# Reading an antibody interface on a peptidylprolyl isomerase

A lysine on a short helix stands out in this binding site on a eukaryotic peptidylprolyl isomerase, amid glycine-rich loops and strands bearing hydrophobic side chains. The binder is an antibody Fv.

Target sequence: MGVTRTVVREGAGRTPNAGEVVKAHYTGRLKDSGHEFDSSRDRGKPLTFVIGIGSVIKGWDEGISEMKLGEASTLHVTSDYGYGREGAGPIPPNADLEFDVELVAIGNDAIPGNSSVSTCEAFGIQLCAVQ

Starting design: VH: QVQLVQSGAEVKKPGSSVKVSCKASGYSLTANNLHWVRQAPGQGLEWIGYIDAFDDKTEYNQKFKDKATITADESTNTAYMELSSLRSEDTAVYYCARNQFGILYWGQGTLVTVSS VL: DIQMTQSPSTLSASVGDRVTITCSASSSVPFVHWYQQKPGKAPKLLIYTTDDLESGVPARFSGSGSGTEFTLTISSLQPDDFATYYCHQGFIYPFTFGQGTKVEVK

Here is the predicted structure of the unmutated complex.
């Protein structure tokens, strides 16, 4: 099955091409328990990476490649598209994962900012939700 | 907990071949591309290539395309690099490395010495 | 291919000195990573994505830069910091490294 995507907030414009630099906010959790194991929002800035070159797990390379700029979606990742039979750190073996992902930039294209509003709104609702 | 453990040092004669192993523990080899990098004595780091253990896709630095062959065995969670037609210039420490977000996390290295 | 060039190649310094190492890319990269390597050891990540410290790395290490110019700074050199430092672009294949900067005792 690999990865499936549930759109939470539609983006507009293009999807990223393999080899492009993207910025994304994410919160990862174990599907079975709901336990959060990692979030870029806790660090206060989106993760920057190159998509489609095997720098991230298969679920991200394939799932995020289908997202439009500004889209927020939940990626449902089977363990073989995640961290497999060994797991990794807080992720147990054979864990199916869910990632809430917001695609905030593709190359030089970014979701618009608003200088009269907090920078959280310019970079997405999830930055403003950081307590 | 995440660990890459490489096979031990090798002394080889010119013209022979060597196969270096890299066993992953604490994560599945299929989760991230597994890279190989060499360091000749007193020199810097040179990227050799990677394998995607999920589908066995490889990519090589053009310099090493005819020298190195990278493989993986998912069932043992182990990657391999074979170097063929060894010459003295192939004397180096060879590292495997896990790629996470473009960042390399390194094994301990394997010294391959090629001498007559 | 993106060439990564470090300056200086060798740097002589004393404990307590501020040390600055630069890394120039032949074309724009979105970020670089910095590794520390001691003799006989594998490279160890210090800084990822230009300016983020890896867990357990002392706060005296910092990184900055963008485009084609990047800098690693050690604010007050400690005895443990005498090592070789490499910048790395993990953006486009082939991955490339700077030639290294050896920081040695003055």
């Amino acid at each position: 099955m690999g990865v499936t995507r549930t759109v939470v907030r539609e983006g507009a414009g293009r999807t990223p091409n393999a080899g492009e630099v993207v910025k994304a906010h994410y919160t990862g959790r174990l599907k079975d328990s709901g336990h959060e194991f990692d979030s870029s929002r806790d660090r206060g800035k989106p993760l920057t990476f190159v998509i489609g070159i095997g720098s991230v797990i298969k679920g991200w390379d394939e799932g995020i490649s289908e997202m439009k700029l500004g889209e927020a979606s939940t990626l449902h990742v089977t363990s073989d598209y995640g961290y497999g039979r060994e797991g990794a750190g807080p992720i147990p073996p054979n864990a199916d994962l869910e990632f809430d992902v917001e695609l905030v930039a593709i190359g030089n294209d970014a979701i618009p900012g608003n200088s009269s509003v907090s920078t959280c709104e310019a970079f997405g609702i999830q930055l403003c939700a950081v307590q | 907990q995440v660990q890459l453990v490489q096979s031990g040092a090798e002394v080889k004669k010119p013209g022979s071949s060597v196969k270096v192993s890299c066993k992953a523990s604490g994560y599945s080899l299929t989760a991230n591309n597994l890279h190989w990098v060499r360091q000749a004595p007193g020199q810097g780091l040179e990227w050799i290539g990677y394998i995607d253990a999920f589908d066995d896709k490889t990519e090589y630095n053009q310099k090493f395309k005819d020298k190195a062959t990278i493989t993986a065995d998912e069932s043992t969670n182990t990657a391999y690099m074979e170097l063929s037609s060894l010459r003295s210039e192939d004397t180096a420490v060879y590292y495997c490395a896990r790629n996470q977000f473009g960042i390399l996390y390194w094994g301990q290295g394997t010294l391959v010495t090629v001498s007559s | 291919d993106i060439q990564m060039t470090q300056s200086p190649s060798t740097l002589s310094a004393s404990v307590g000195d501020r040390v600055t190492i630069t890394c120039s890319a032949s074309s724009s990269v979105p970020f670089v990573h910095w590794y520390q390597q001691k003799p006989g050891k594998a490279p160890k990540l210090l800084i990822y994505t230009t300016d983020d410290l890896e867990s357990g790395v002392p706060a005296r290490f910092s990184g900055s830069g963008s485009g084609t110019e990047f800098t690693l700074t050690i604010s007050s050199l400690q005895p443990d910091d005498f090592a070789t430092y490499y910048c790395h672009q993990g953006f486009i294949y082939p991955f490339t490294f700077g030639q290294g900067t050896k920081v040695e005792v003055k």

All structures, and all verdicts on whether binding rises, falls or holds, come from computation rather than measurement. Antibody residues are marked VH or VL and numbered sequentially along each chain; unmarked residues are the target's. Each step is compared with the reference, the best design so far, initially the starting one.

## Step 1: VH F54→W / VL F31→Y / VL D52→E

What comes of enlarging two rings and an acid?

Prediction: The modelled interaction gets much weaker. Originally, VH F54 lies against K58 and Y81, VL F31 touches T48, and VL D52 pairs with K45. The variant has no reliable pose, so its contacts cannot explain the loss.

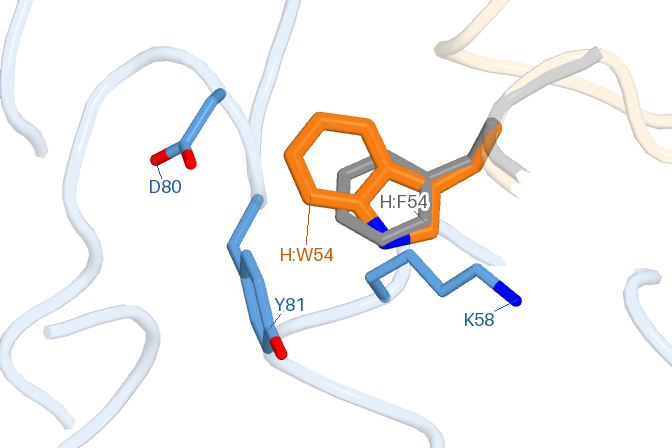
VH F54→W overlaid on the earlier pose near K58, D80 and Y81, with the old side chain gray, the new orange and the target blue. Only one of the repeated predictions is pictured each time, with dashes for its possible hydrogen bonds; the discussion ignores those that don't recur across predictions.

## Step 2: VH A31→L / VH F101→L / VL F31→L

How does leucine fare at these CDR positions?

Prediction: A much weaker modelled interaction results. In the reference, VH A31 meets Y83, while VH F101 rests on L47 and V56 and shares a backbone hydrogen bond with S55. Again the variant's placement is too uncertain to assign blame.

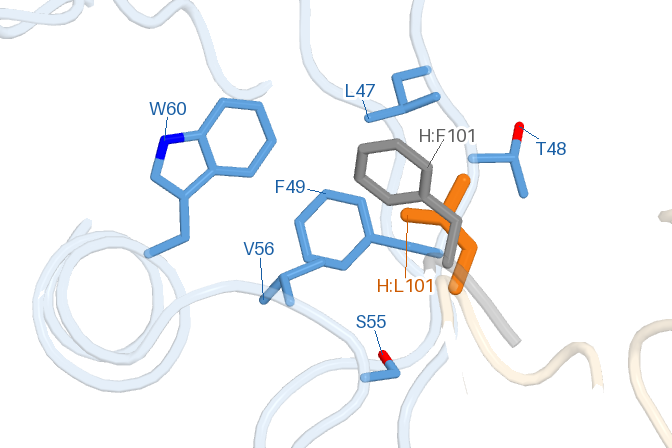
VH F101→L with L47, T48, F49, S55, V56 and W60.

## Step 3: VH S28→R / VH N32→Y / VL Y93→W

What do bulkier side chains do in CDR-H1 and CDR-L3?

Prediction: The modelled interaction weakens sharply. VH S28 normally hydrogen-bonds to the backbone of Y83, R85 and E86, VL Y93 to that of I53, and VH N32 grazes S55 and V56. Crowding is conceivable, but no dependable pose shows it.

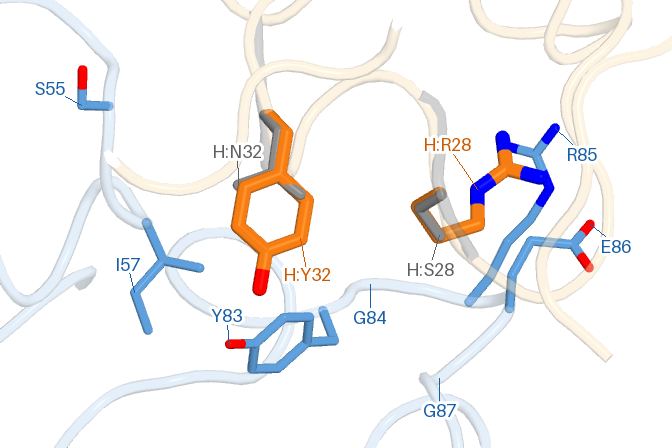
VH S28→R / VH N32→Y overlaid on the earlier pose near S55, I57 and the Y83–G87 stretch.

## Step 4: VH D55→E / VH N99→Q / VH F101→S

What if two polar side chains lengthen and a ring becomes serine?

Prediction: The modelled interaction gets weaker. VH E55 gains a salt bridge to K58 but approaches the like-charged E62. VH Q99 loses the hydrogen bond to S55. VH S101 keeps its backbone bond yet leaves L47 and V56, plausibly sacrificing hydrophobic burial.

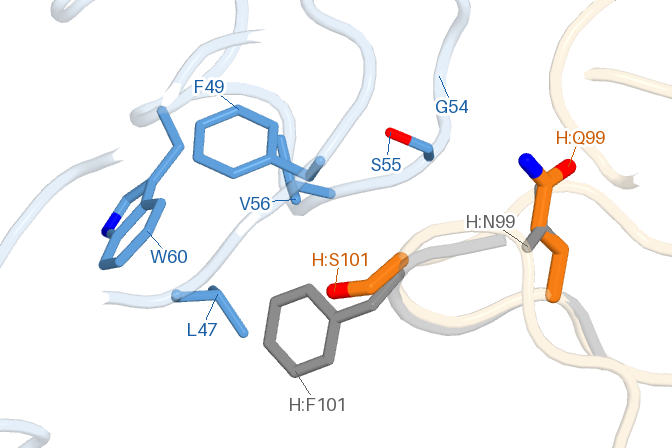
VH F101→S / VH N99→Q with L47, F49, G54, S55, V56 and W60.

## Step 5: VH F54→Y / VH T58→A / VL F31→I

What follows from adding a hydroxyl and trimming two side chains?

Prediction: The modelled interaction becomes much stronger, and this design is the new reference. VH Y54 retains K58 and Y81 and adds a hydrogen bond to D80, whose carboxylate suits a hydroxyl donor. VL I31 trades T48 for hydrophobic V21; VH position 58 makes no lasting contact either way.

Elsewhere, VH D55 pairs with K58, VL T49 meets T48 and VL F95 meets I53, while VH N99 loses its bond to S55. No single substitution can claim the gain.

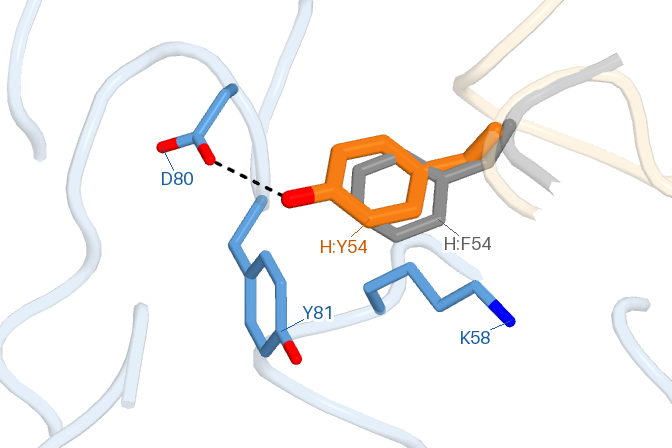
VH F54→Y with K58, D80 and Y81.

## Step 6: VL Y48→F / VL D52→E / VL I92→K

How does this light-chain combination compare?

Prediction: It strengthens the modelled interaction and becomes the reference. VL E52 preserves the salt bridge to K45, and the other two positions have no persistent target contact before or after. The contacts leave the improvement unexplained.

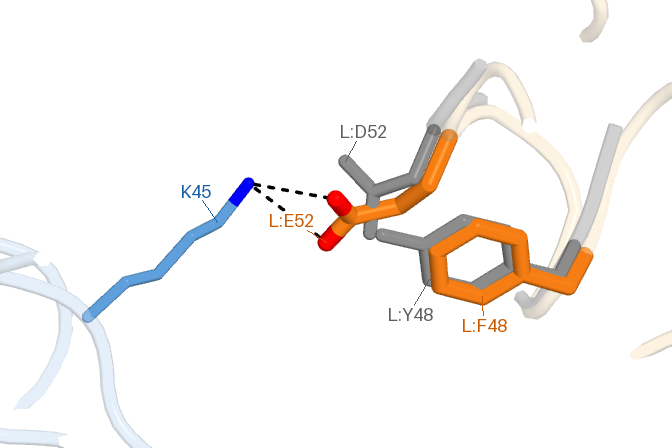
VL D52→E / VL Y48→F with K45.

## Step 7: VH S28→H / VH N32→L / VH F101→H

What is the effect of two histidines and a leucine?

Prediction: The modelled interaction weakens. VH H28 touches G84 and E86 without serine's hydrogen bonds, and VH L32 exchanges a bond to the S55 backbone for contact with V56. VH H101 keeps L47 but loses F49 and V56, perhaps being too polar for them. The reference's backbone bond between VH A31 and I57 also disappears.

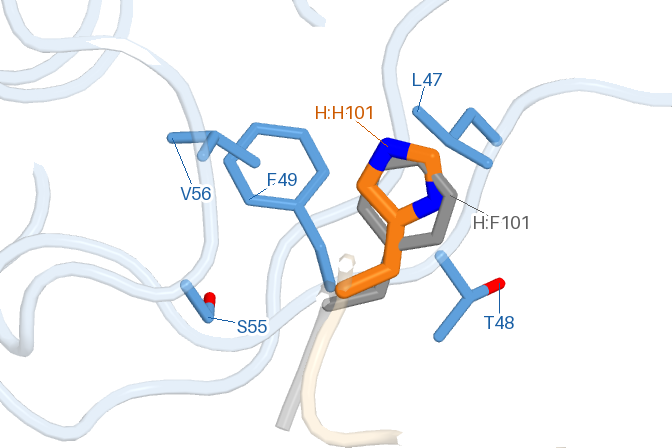
VH F101→H with L47, T48, F49, S55 and V56.

## Step 8: VH G26→D / VH Y54→V / VL Y93→N

What happens when an acid arrives and two tyrosines shrink?

Prediction: The modelled interaction is far weaker. VH V54 still reaches K58 and Y81 but loses D80, and VL N93 gives up both packing and hydrogen bonding with I53. VH position 26 remains peripheral, so the missing tyrosines are the likelier cause.

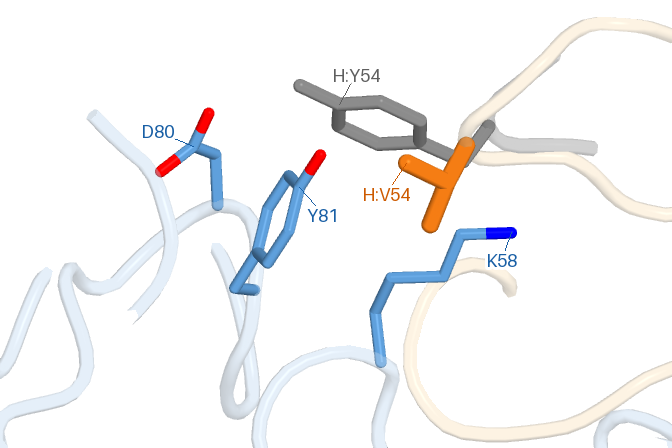
VH Y54→V with K58, D80 and Y81.

## Step 9: VH Y54→F / VL V29→A / VL V32→L

What does dropping a hydroxyl while swapping two valines do?

Prediction: The modelled interaction is essentially unchanged, and the reference stays. VH F54 loses the hydrogen bond but still covers K58, D80 and Y81; neither VL position engages the target. The ring therefore seems more important than its hydroxyl.

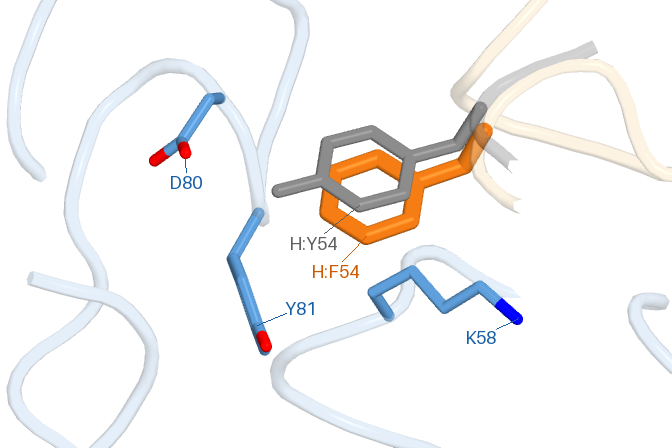
VH Y54→F with K58, D80 and Y81.

## Step 10: VH S28→H / VL V29→A / VL F48→Y

How does a CDR-H1 histidine fare with these light-chain substitutions?

Prediction: The modelled interaction grows stronger, giving a new reference. VH H28 replaces serine's hydrogen bonds with broad contact along Y83, G84, R85 and E86. Both VL positions stay off the interface. The wider packing may help, though the same histidine accompanies a loss in step 7, so context appears to matter.

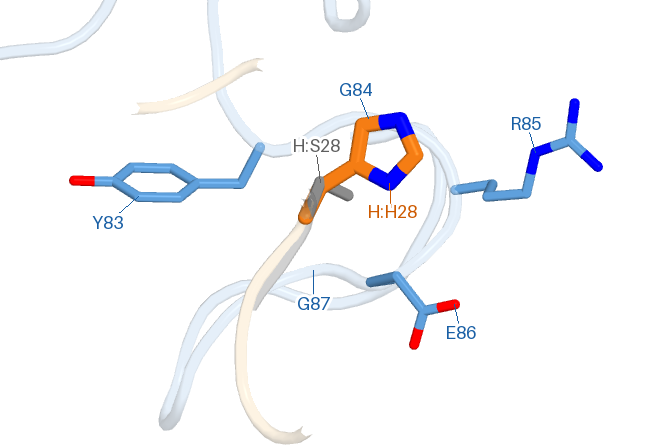
VH S28→H with Y83, G84, R85, E86 and G87.

## Step 11: VH Y27→A / VH D52→H / VH F101→L

What results from altering every heavy-chain CDR together?

Prediction: A far weaker modelled interaction emerges. VH H52 touches K58 but lacks aspartate's salt bridge. VH L101 keeps L47 and F49 while losing V56, and VH position 27 remains marginal. The VH A31 bond to I57 and the VH H28 contact with Y83 also vanish.

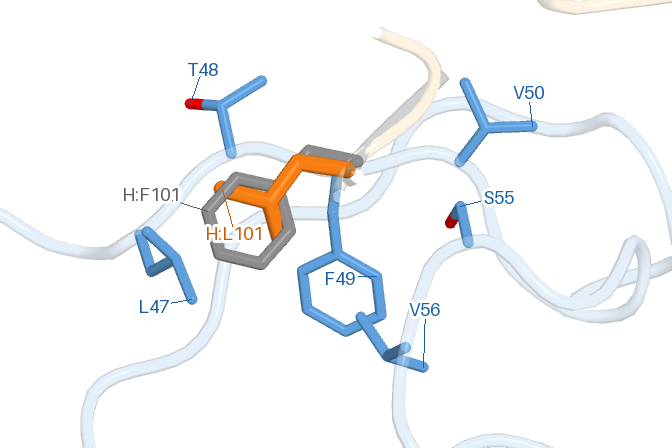
VH F101→L with L47, T48, F49, V50, S55 and V56.

## Step 12: VH D55→E / VH F101→I / VL G90→D

Where do a longer acid, an isoleucine and an added charge lead?

Prediction: The modelled interaction gets much weaker. VH E55 maintains the K58 salt bridge, but VH I101 misses V56. VL D90 places a charge beside hydrophobic V50 and I53, which may be unfavorable. VL Y93 stops packing against I53, and CDR-H1 loosens from I57 and Y83.

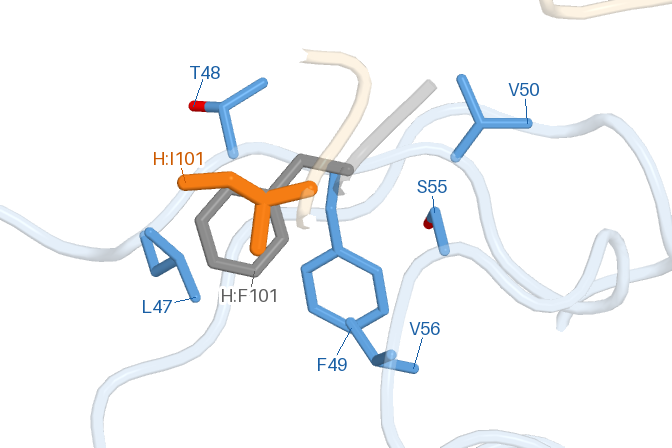
VH F101→I with L47, T48, F49, V50, S55 and V56.

## Step 13: VH Y27→Q / VH D52→G / VH Y54→D

What if CDR-H2's acid shifts position and CDR-H1 gains a glutamine?

Prediction: The modelled interaction weakens greatly. VH D54 forms a salt bridge to K58 but abandons D80 and Y81, and the bridges from VH positions 52 and 55 are lost. New contacts from VH Q27 to Y83 and A88 apparently cannot compensate.

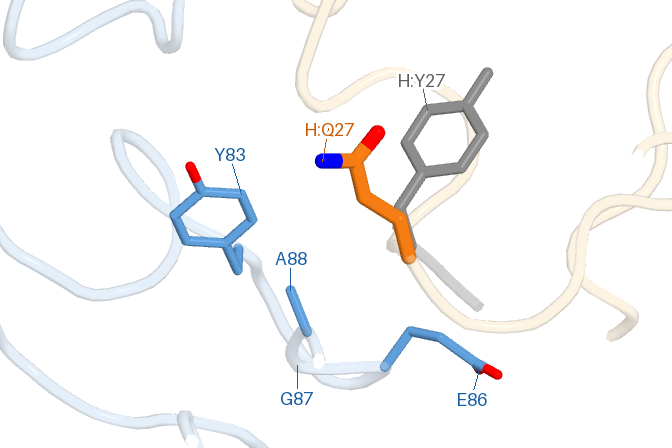
VH Y27→Q with Y83, E86, G87 and A88.

## Step 14: VH Y27→F / VH N32→R / VH F101→L

How do these CDR-H1 substitutions combine with a CDR-H3 leucine?

Prediction: The modelled interaction ends up weaker. VH R32 keeps the bond to the S55 backbone and adds packing against S55 and V56, while VH F27 only skims the target. Possible costs are VH L101 missing V56 and VH A31 releasing I57.

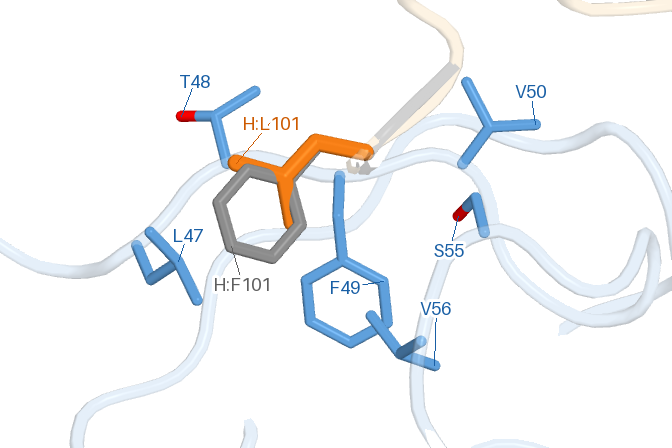
VH F101→L with L47, T48, F49, V50, S55 and V56.

## Step 15: VH G102→A / VL I31→F / VL E52→K

What do a methyl, a ring and a charge reversal bring?

Prediction: The modelled interaction becomes far weaker. In the reference, VH G102 brushes V50 and S55, VL I31 meets V21, and VL E52 pairs with K45. Repulsion between lysines is plausible, but the variant has no trustworthy pose to confirm it.

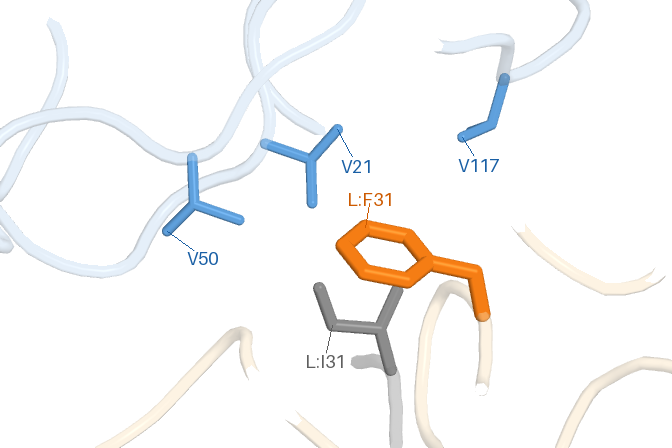
VL I31→F with V21, V50 and V117.

## Step 16: VH T30→S / VH A31→G / VH F101→L

What comes of shrinking three heavy-chain side chains?

Prediction: The modelled interaction weakens substantially. VH G31 loses the Y83 contact and the I57 backbone bond, perhaps through added flexibility. VH L101 again misses V56, VH H28 leaves R85, and VH position 30 stays peripheral.

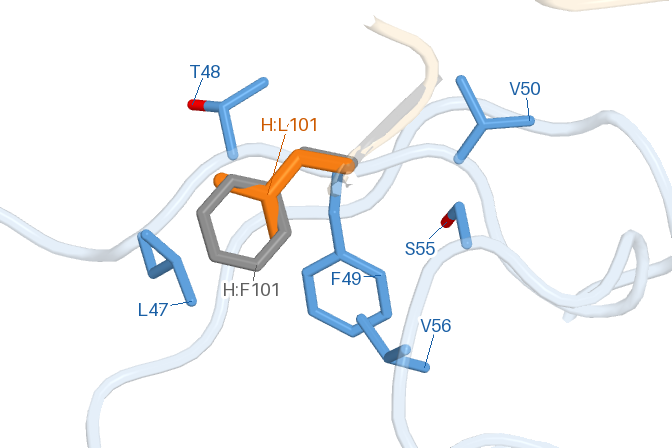
VH F101→L with L47, T48, F49, V50, S55 and V56.

## The final design

The best design is that of step 10, with a confidently modelled interface and a much stronger predicted interaction than the start. It carries VH S28→H / VH F54→Y / VH T58→A / VL V29→A / VL F31→I / VL D52→E / VL I92→K.

Final sequence: VH: QVQLVQSGAEVKKPGSSVKVSCKASGYHLTANNLHWVRQAPGQGLEWIGYIDAYDDKAEYNQKFKDKATITADESTNTAYMELSSLRSEDTAVYYCARNQFGILYWGQGTLVTVSS VL: DIQMTQSPSTLSASVGDRVTITCSASSSAPIVHWYQQKPGKAPKLLIYTTDELESGVPARFSGSGSGTEFTLTISSLQPDDFATYYCHQGFKYPFTFGQGTKVEVK

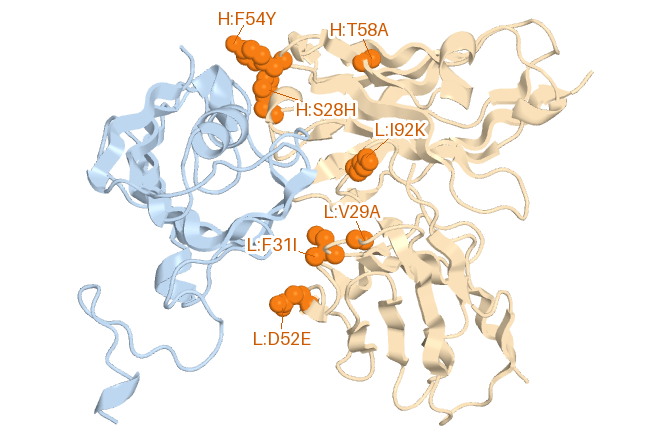
The final complex, with the target pale blue, the binder pale orange and side chains differing from the start as orange spheres.

## What this target wants

Because the substitutions come in groups, these preferences are inferences. The predictions favor acids facing the lysines: aspartates at VH 52 and VH 55 for K58, and glutamate or aspartate at VL 52 for K45. Beside K58, D80 and Y81, they favor tyrosine or phenylalanine at VH 54.

Phenylalanine is preferred at VH 101, spanning L47, F49 and V56; every variant replacing it has a weaker modelled interaction. VL I31, VL F91 and VL Y93 supply hydrophobic partners for V21, V50 and I53. In CDR-H1, the best model lays VH H28 along Y83–E86, while VH A31, VH N32 and VH N33 hydrogen-bond to the backbone between I53 and I57.

The predictions argue against removing those acids, shrinking the aromatic contacts, putting charge beside V50 and I53, or loosening CDR-H1 from I57.